A histidine stands out at this site on the target, a DUF4326 domain-containing protein from Rothmandenesvirinae. It sits in a loop beside a group of helical residues, many of them hydrophobic. The binder is a nanobody, and numbering runs sequentially along each chain. All structures and binding effects here come from computation, not measurement.

Target: MSIIVVNKYKLVNPDREDIYIGRGSPLGNPYPIGKDGTREEVIRKYAVWLDHKIKTHDAAVCNALNNILSRHRKGQVVKLVCFCKPQACHGDIIKSVVENFNLSR

Starting nanobody: EVQLVESGGGLVQAGGSLRLSCAASGFTFSDNVMGWYRQAPGKQRVVVASIFSSGSTYYPDSVKGRFTISRDNAKNTVYLQMNSLKPEDTAVYYCAKFEGFAATDADHWGQGTQVTVSS

Predicted structure:
């Protein structure tokens, strides 16, 4: 509920705490559409990549996810800023991973 | 108050085995990622095993196949079975607790237990 993926060009009331998740950021998708497959295929590759980064304790990725998780637990609205929405994107994977963090208990 | 108490360290000959235990209290143990880290003199503390609430595990290549992390949620205890020990494994071993995704630093550490592997 409090984590939303928004397109940069459709962002209303930008906040300096909004989190850019595109290329060049710790959570950016390393798999370009076309070269690495269809949109759906690269999102699946991203999900596998993100899981690996989490399980291997990648500092940049895990610190970025913990920032999102901490704000989510405080009930803040967390905007993940991309250039893809309303198309499916890697931001949907990030949102799901953080929202479901405690479900694997 | 979160408490993590390690035990089972000691002196062992190369090729030997040790089993470390970490008794945890003061939090909902089953909800947390737990880990074992080690610190050799003059070096940074590094992960040697982690275990997620799901039971999934991680090991760096340096210990993979030799070390096994496990958890007993009924006893609030995490274990590290260390086999085929080498002098390079000599370090203080720390139990670690994470409140979120496990990065380099834990949210809580135990006091540590010394493991010394002799030739």
């Amino acid at each position: 509920m409090s984590i939303i993926v928004v397109n940069k060009y459709k962002l209303v009331n930008p906040d300096r705490e909004d989190i850019y998740i595109g290329r060049g950021s710790p959570l950016g998708n390393p798999y370009p559409i076309g070269k690495d497959g269809t949109r759906e295929e690269v999102i699946r590759k991203y999900a596998v990549w993100l899981d690996h980064k989490i399980k291997t304790h990648d500092a940049a990725v895990c610190n970025a996810l913990n920032n999102i998780l901490s704000r989510h637990r405080k009930g803040q609205v967390v905007k993940l800023v991309c250039f893809c929405k309303p198309q499916a994107c890697h931001g949907d994977i990030i949102k799901s991973v953080v929202e479901n963090f405690n479900l694997s208990r | 108050e979160v408490q993590l108490v390690e035990s089972g360290g000691g002196l062992v000959q190369a090729g030997g085995s040790l089993r470390l235990s970490c008794a945890a209290s003061g939090f909902t143990f089953s909800d947390n990622v737990m880990g074992w880290y080690r610190q050799a003199p003059g070096k940074q503390r590094v992960v040697v095993a982690s275990i997620f609430s799901s039971g999934s595990t991680y090991y760096p290549d340096s210990v993979k196949g030799r070390f096994t992390i496990s958890r007993d949620n009924a006893k609030n205890t995490v274990y590290l079975q260390m086999n085929s020990l080498k002098p390079e494994d000599t370090a203080v071993y720390y139990c670690a607790k994470f409140e979120g995704f496990a990065a380099t630093d834990a949210d809580h550490w135990g006091q540590g237990t010394q493991v010394t592997v002799s030739s």

In the starting model, target His57 hydrogen-bonds to binder Tyr37 and Ser50 and touches binder Val47 and Ala102. From CDR2, Phe52 and Tyr58 cover the target stretch from Ile54 to Thr56. Both chains have a Phe101. The binder's, in CDR3, lies in a pocket formed by target Ile54, Cys62, Leu65, Asn66, Leu69, Val97, Val98 and Phe101. Each variant is compared with the template, meaning the best design so far.

The predicted outcome of F101Y is a loss of binding. The tyrosine stays in the pocket and keeps the backbone hydrogen bond to target Asn66, but no longer reaches target Val98, while binder Tyr37 and Val47 let go of target His57. The added hydroxyl probably fits poorly among nonpolar side chains and changes how the binder sits.

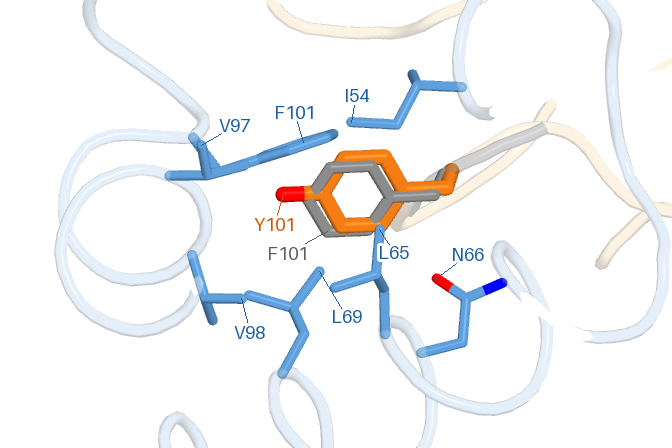
F101Y, with the old side chain in gray, the new one in orange, and target residues including Leu65, Val97 and Val98 in blue. Dashes in these pictures mark polar contacts in a single prediction; some don't hold up in repeat predictions, and the text doesn't count them.

Against the template, A102G is computed to be about equivalent. The CDR3 alanine rests against target His57, whereas glycine only grazes it and target Cys62. His57 loses its hydrogen bond to binder Tyr37 but gains contact with binder Tyr58, so the changes may offset each other. The alanine stays.

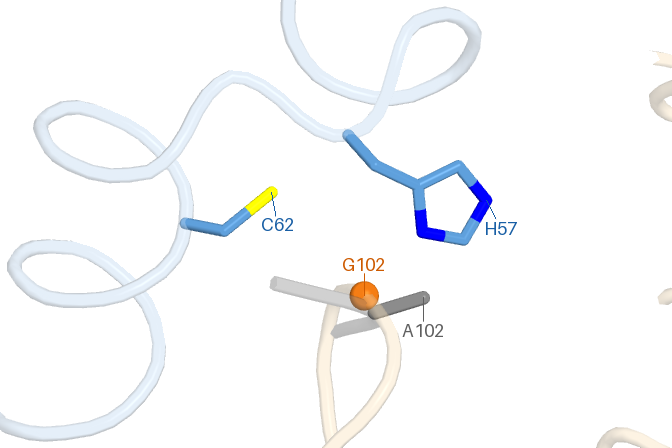
A102G beside target His57 and Cys62.

If the binder is given F101V, it is expected to bind far worse. Phenylalanine spans the pocket, but with valine the binder cannot be placed reliably on the target. Valine is also hydrophobic, which suggests that this property alone is insufficient: a short, branched side chain cannot fill the space of a ring.

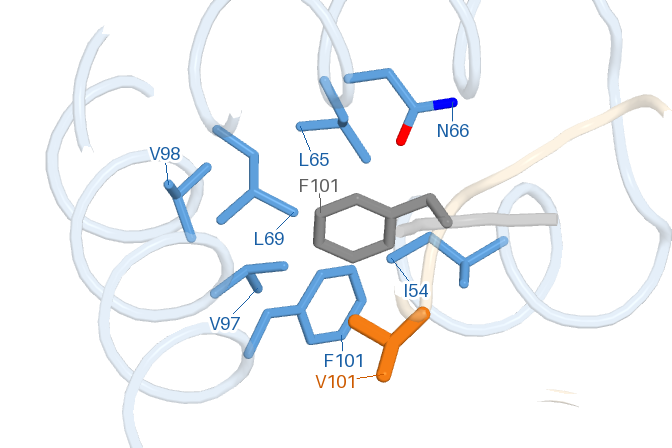
F101V among target residues including Ile54, Leu65 and Leu69.

With S54D, predicted affinity increases. The CDR2 serine touches target Ser104, while the aspartate forms a salt bridge with target Lys55. Binder Ser56 gains a hydrogen bond to the same lysine. At target His57, binder Tyr58 gains contact and binder Ala102 trades its packing for a backbone hydrogen bond. Pairing opposite charges plausibly settles this whole edge of the interface. This variant becomes the template.

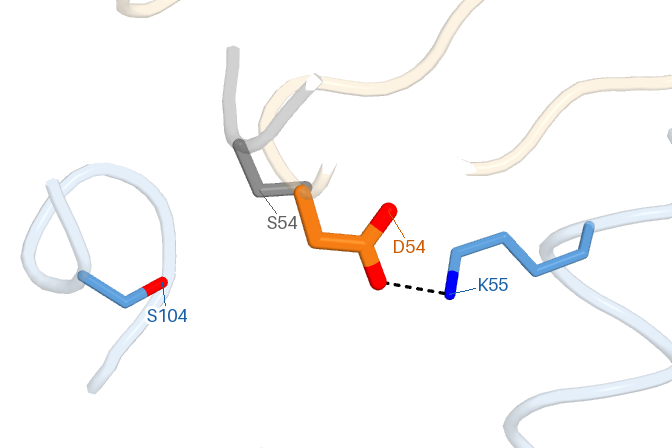
S54D with target Lys55 and Ser104.

The modelled outcome of S50Y is a large loss of binding. The small CDR2 serine hydrogen-bonds to target His57, and with tyrosine no dependable arrangement of the complex emerges. Tyrosine has a hydroxyl too, but carries it at the end of a bulky ring that probably crowds the histidine.

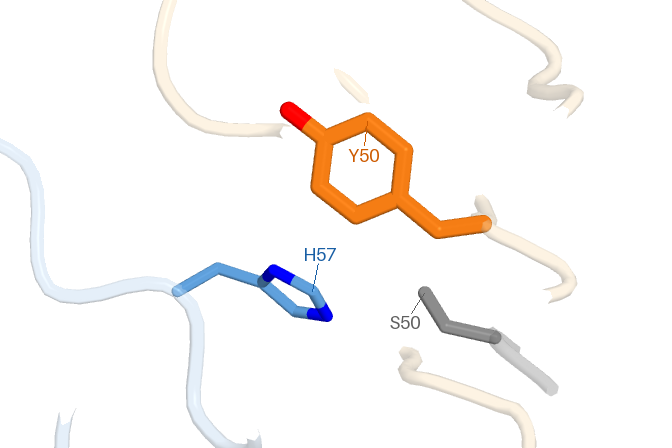
S50Y next to target His57.

Compared with the template, D105A comes out about level in predicted binding. Neither aspartate nor alanine makes lasting contact with the target from this CDR3 position. Elsewhere, hydrogen bonds disappear between binder Ser56 and target Lys55, and between the backbone of binder Ala102 and Ala103 and target His57, which suggests that those bonds contribute little. The replacement is not kept.

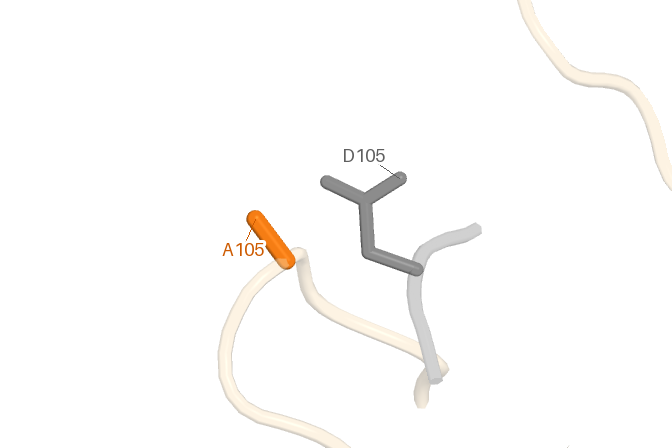
D105A, with the old binder laid onto the new pose and no target residue close enough to draw.

Given A102F, the binder is predicted to bind far worse. Alanine offers a backbone hydrogen bond to target His57, but the new ring occupies the hydrophobic pocket and takes over the backbone bond to target Asn66. The pose shifts, moving binder Phe101 onto target Arg73. Although binder Phe52 gains contact with target His57 and binder Thr104 with target Cys62, Asp54 and Ser56 in CDR2 lose target Lys55, and Tyr58 loses His57. A neighboring ring apparently competes for the pocket and pulls the binder out of register.

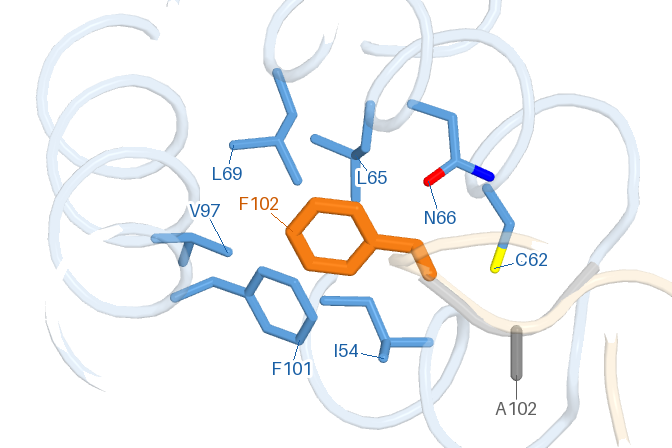
A102F among target residues including Cys62, Leu65 and Asn66.

In the event of F101L, computed affinity falls steeply. The phenylalanine's pocket contacts give way to a complex too uncertain to interpret. Leucine is larger than valine and still does not substitute, so the pocket seems to need the breadth and flatness of an aromatic ring.

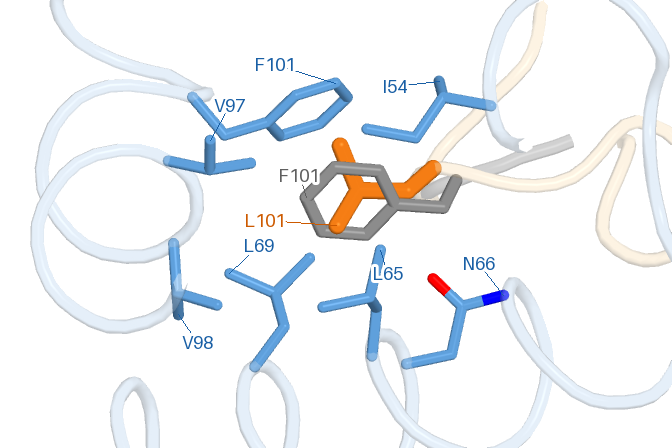
F101L with target residues including Leu65, Leu69 and Val97.

The expected outcome of G100Q is no real change in binding. This CDR3 glycine only brushes target Asn66, Leu69 and Phe101. Glutamine lies against Asn66, while the backbone hydrogen bond from binder Ala103 to target His57 is lost. There appears to be room for a side chain here, though this one brings no net benefit, and the template keeps glycine.

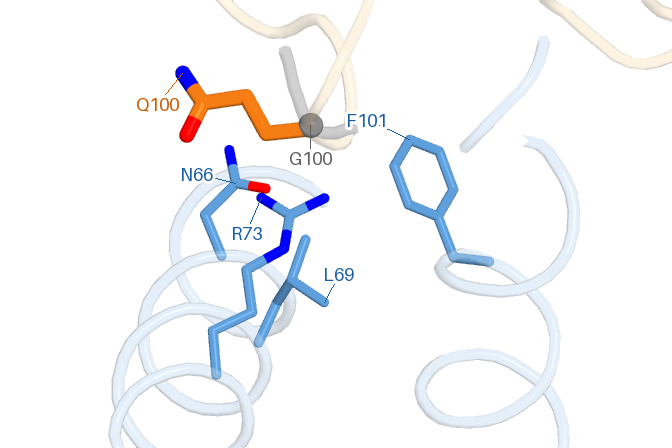
G100Q near target Asn66, Leu69, Arg73 and Phe101.

Set against the template, Y58D is predicted to be far worse. The CDR2 tyrosine lies across target Thr56 and His57, and the aspartate variant finds no convincing position on the target. A short, charged side chain presumably cannot cover this surface as the ring does.

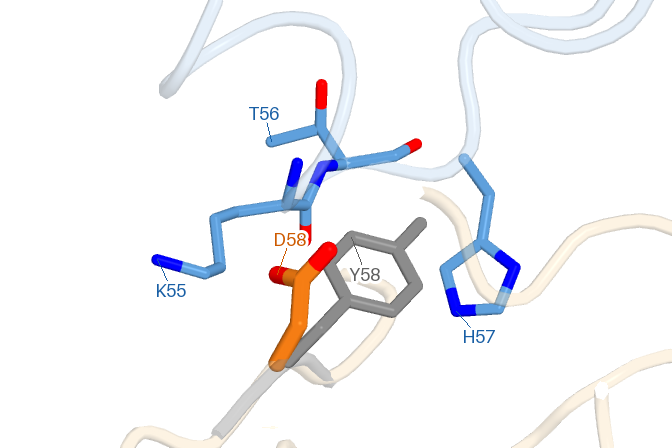
Y58D laid onto the earlier design's pose, with target Lys55, Thr56 and His57.

If the binder receives F101E, it is expected to bind much more weakly. The ring that fills the pocket is gone, and the model offers no trustworthy contacts in its place. Burying a carboxylate among leucines and valines would strip it of water without supplying a countercharge, a likely penalty on top of losing the ring.

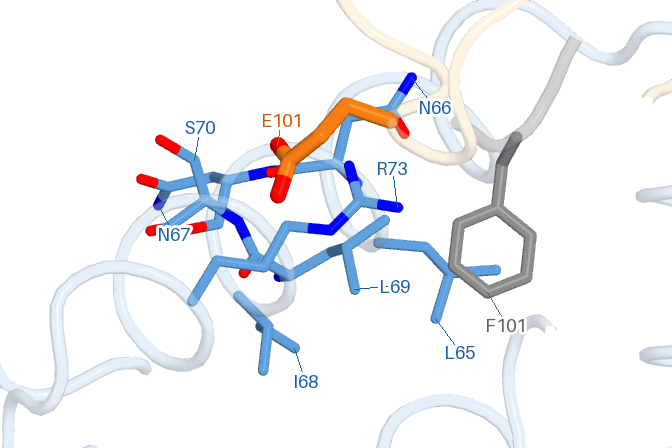
F101E laid onto the earlier design's pose, with target residues including Asn66, Leu69 and Arg73.

With F52L, modelled affinity decreases. The CDR2 phenylalanine leans on target Lys55, whereas leucine has no persistent partner. Binder Asp54 and Ser56 also lose their bonds to that lysine, and binder Phe101 loses target Val98, though binder Ala102 regains packing against target His57. The ring may support the lysine's long hydrocarbon chain, positioning its charged tip for the salt bridge.

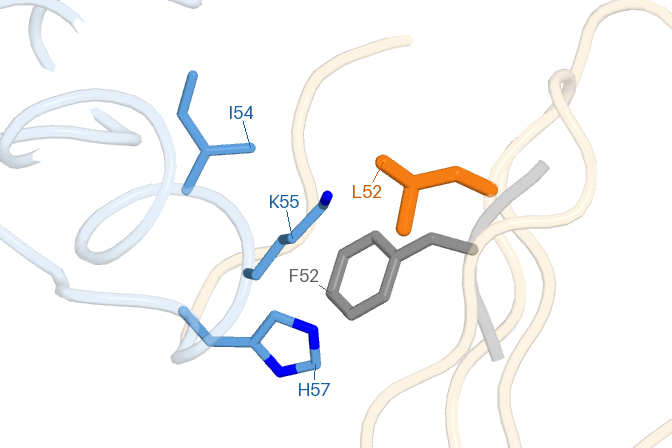
F52L beside target Ile54, Lys55 and His57.

The computed outcome of Y58A is a large loss of binding. Cutting the side chain back to a methyl group removes the ring that covers target Thr56 and His57, and leaves the binder's placement uncertain. Because alanine is neutral, charge alone is unlikely to explain the earlier result with aspartate.

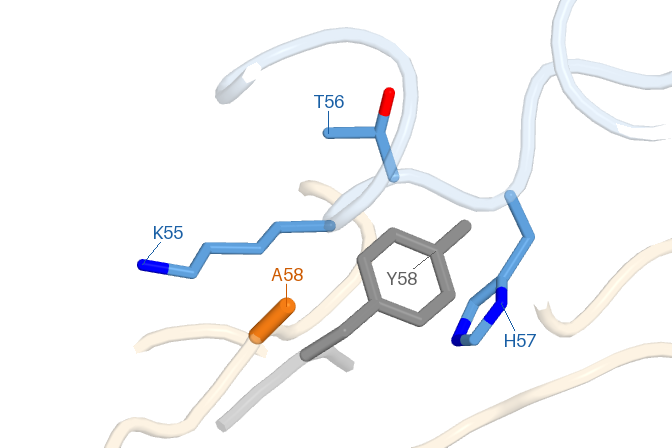
Y58A with target Lys55, Thr56 and His57.

Relative to the template, Y58S is also far worse in predicted binding. Again, no well-defined complex replaces the one in which tyrosine meets target Thr56 and His57. A hydroxyl on a short side chain does not compensate, and the missing ring is the simplest explanation shared by aspartate, alanine and serine.

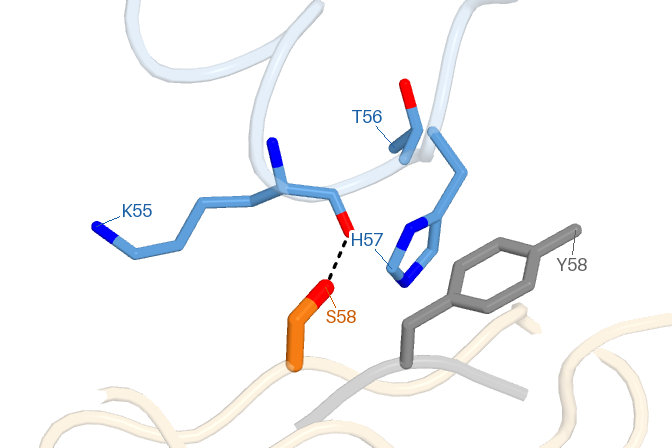
Y58S alongside target Lys55, Thr56 and His57.

If the binder is given E99D, it is predicted to bind better. Glutamate and aspartate make the same backbone hydrogen bond from CDR3 to target Arg73. The side chain keeps its charge and is a methylene shorter, but the contacts do not explain the gain. The replacement joins S54D in the template.

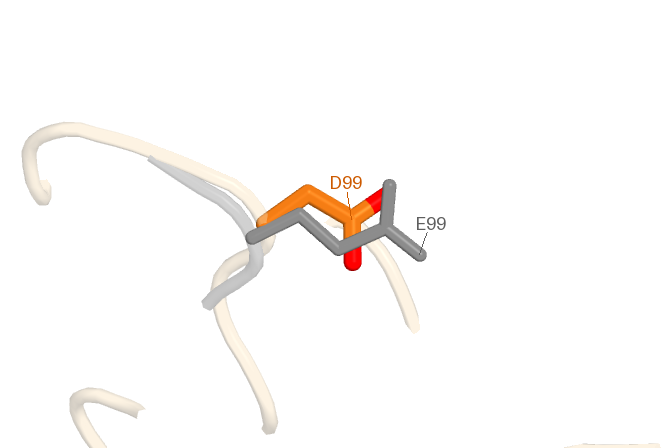
E99D, with no target residue near enough to be drawn.

In the event of V33I, affinity is expected to increase. Valine in CDR1 has no regular contact with the target, while isoleucine reaches the target's Phe101. Binder Ala102 also comes to rest against target His57. The extra carbon probably closes a small gap at the edge of the hydrophobic patch. This replacement is carried forward.

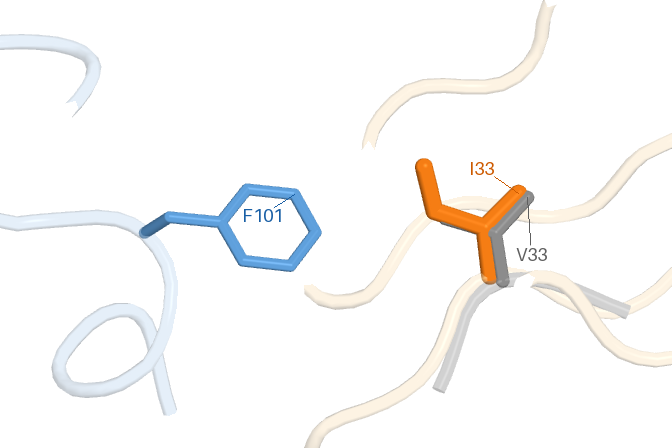
V33I with target Phe101.

The best design overall is V33I/S54D/E99D, which is predicted to bind far better than the starting nanobody, through a confidently modelled interface.

Final nanobody: EVQLVESGGGLVQAGGSLRLSCAASGFTFSDNIMGWYRQAPGKQRVVVASIFSDGSTYYPDSVKGRFTISRDNAKNTVYLQMNSLKPEDTAVYYCAKFDGFAATDADHWGQGTQVTVSS

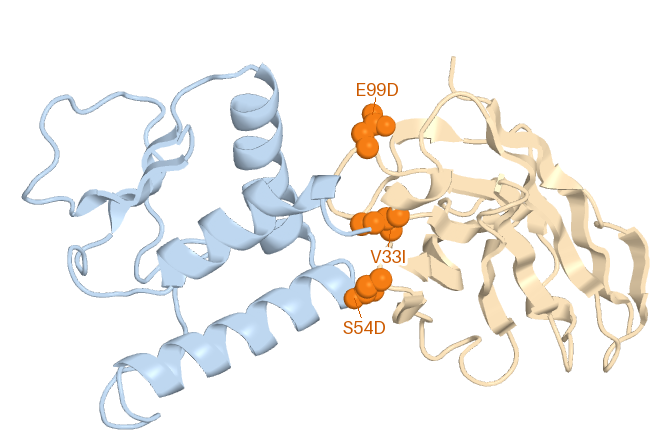
The whole final complex, with the target in pale blue, the binder in pale orange and the V33I/S54D/E99D side chains as orange spheres.

For this target, the predictions favor an interface carried by aromatic rings: phenylalanine at binder position 101 to fill the helical pocket, tyrosine at 58 to cover target Thr56 and His57, and phenylalanine at 52 against target Ile54 and Lys55. Around these, they favor a small hydrogen-bonding serine at binder position 50 for His57, aspartate at 54 to pair with Lys55, and isoleucine at 33 to reach target Phe101. Aspartate is preferred to glutamate at binder position 99, for reasons that remain unclear.

The predictions disfavor a smaller, charged or hydroxyl-bearing side chain at binder position 101, removal of the ring at 52 or 58, and a bulky ring at 50 or 102. Added bulk seems to help where it closes a gap, and to hurt where it crowds the histidine or competes for a pocket that is already filled.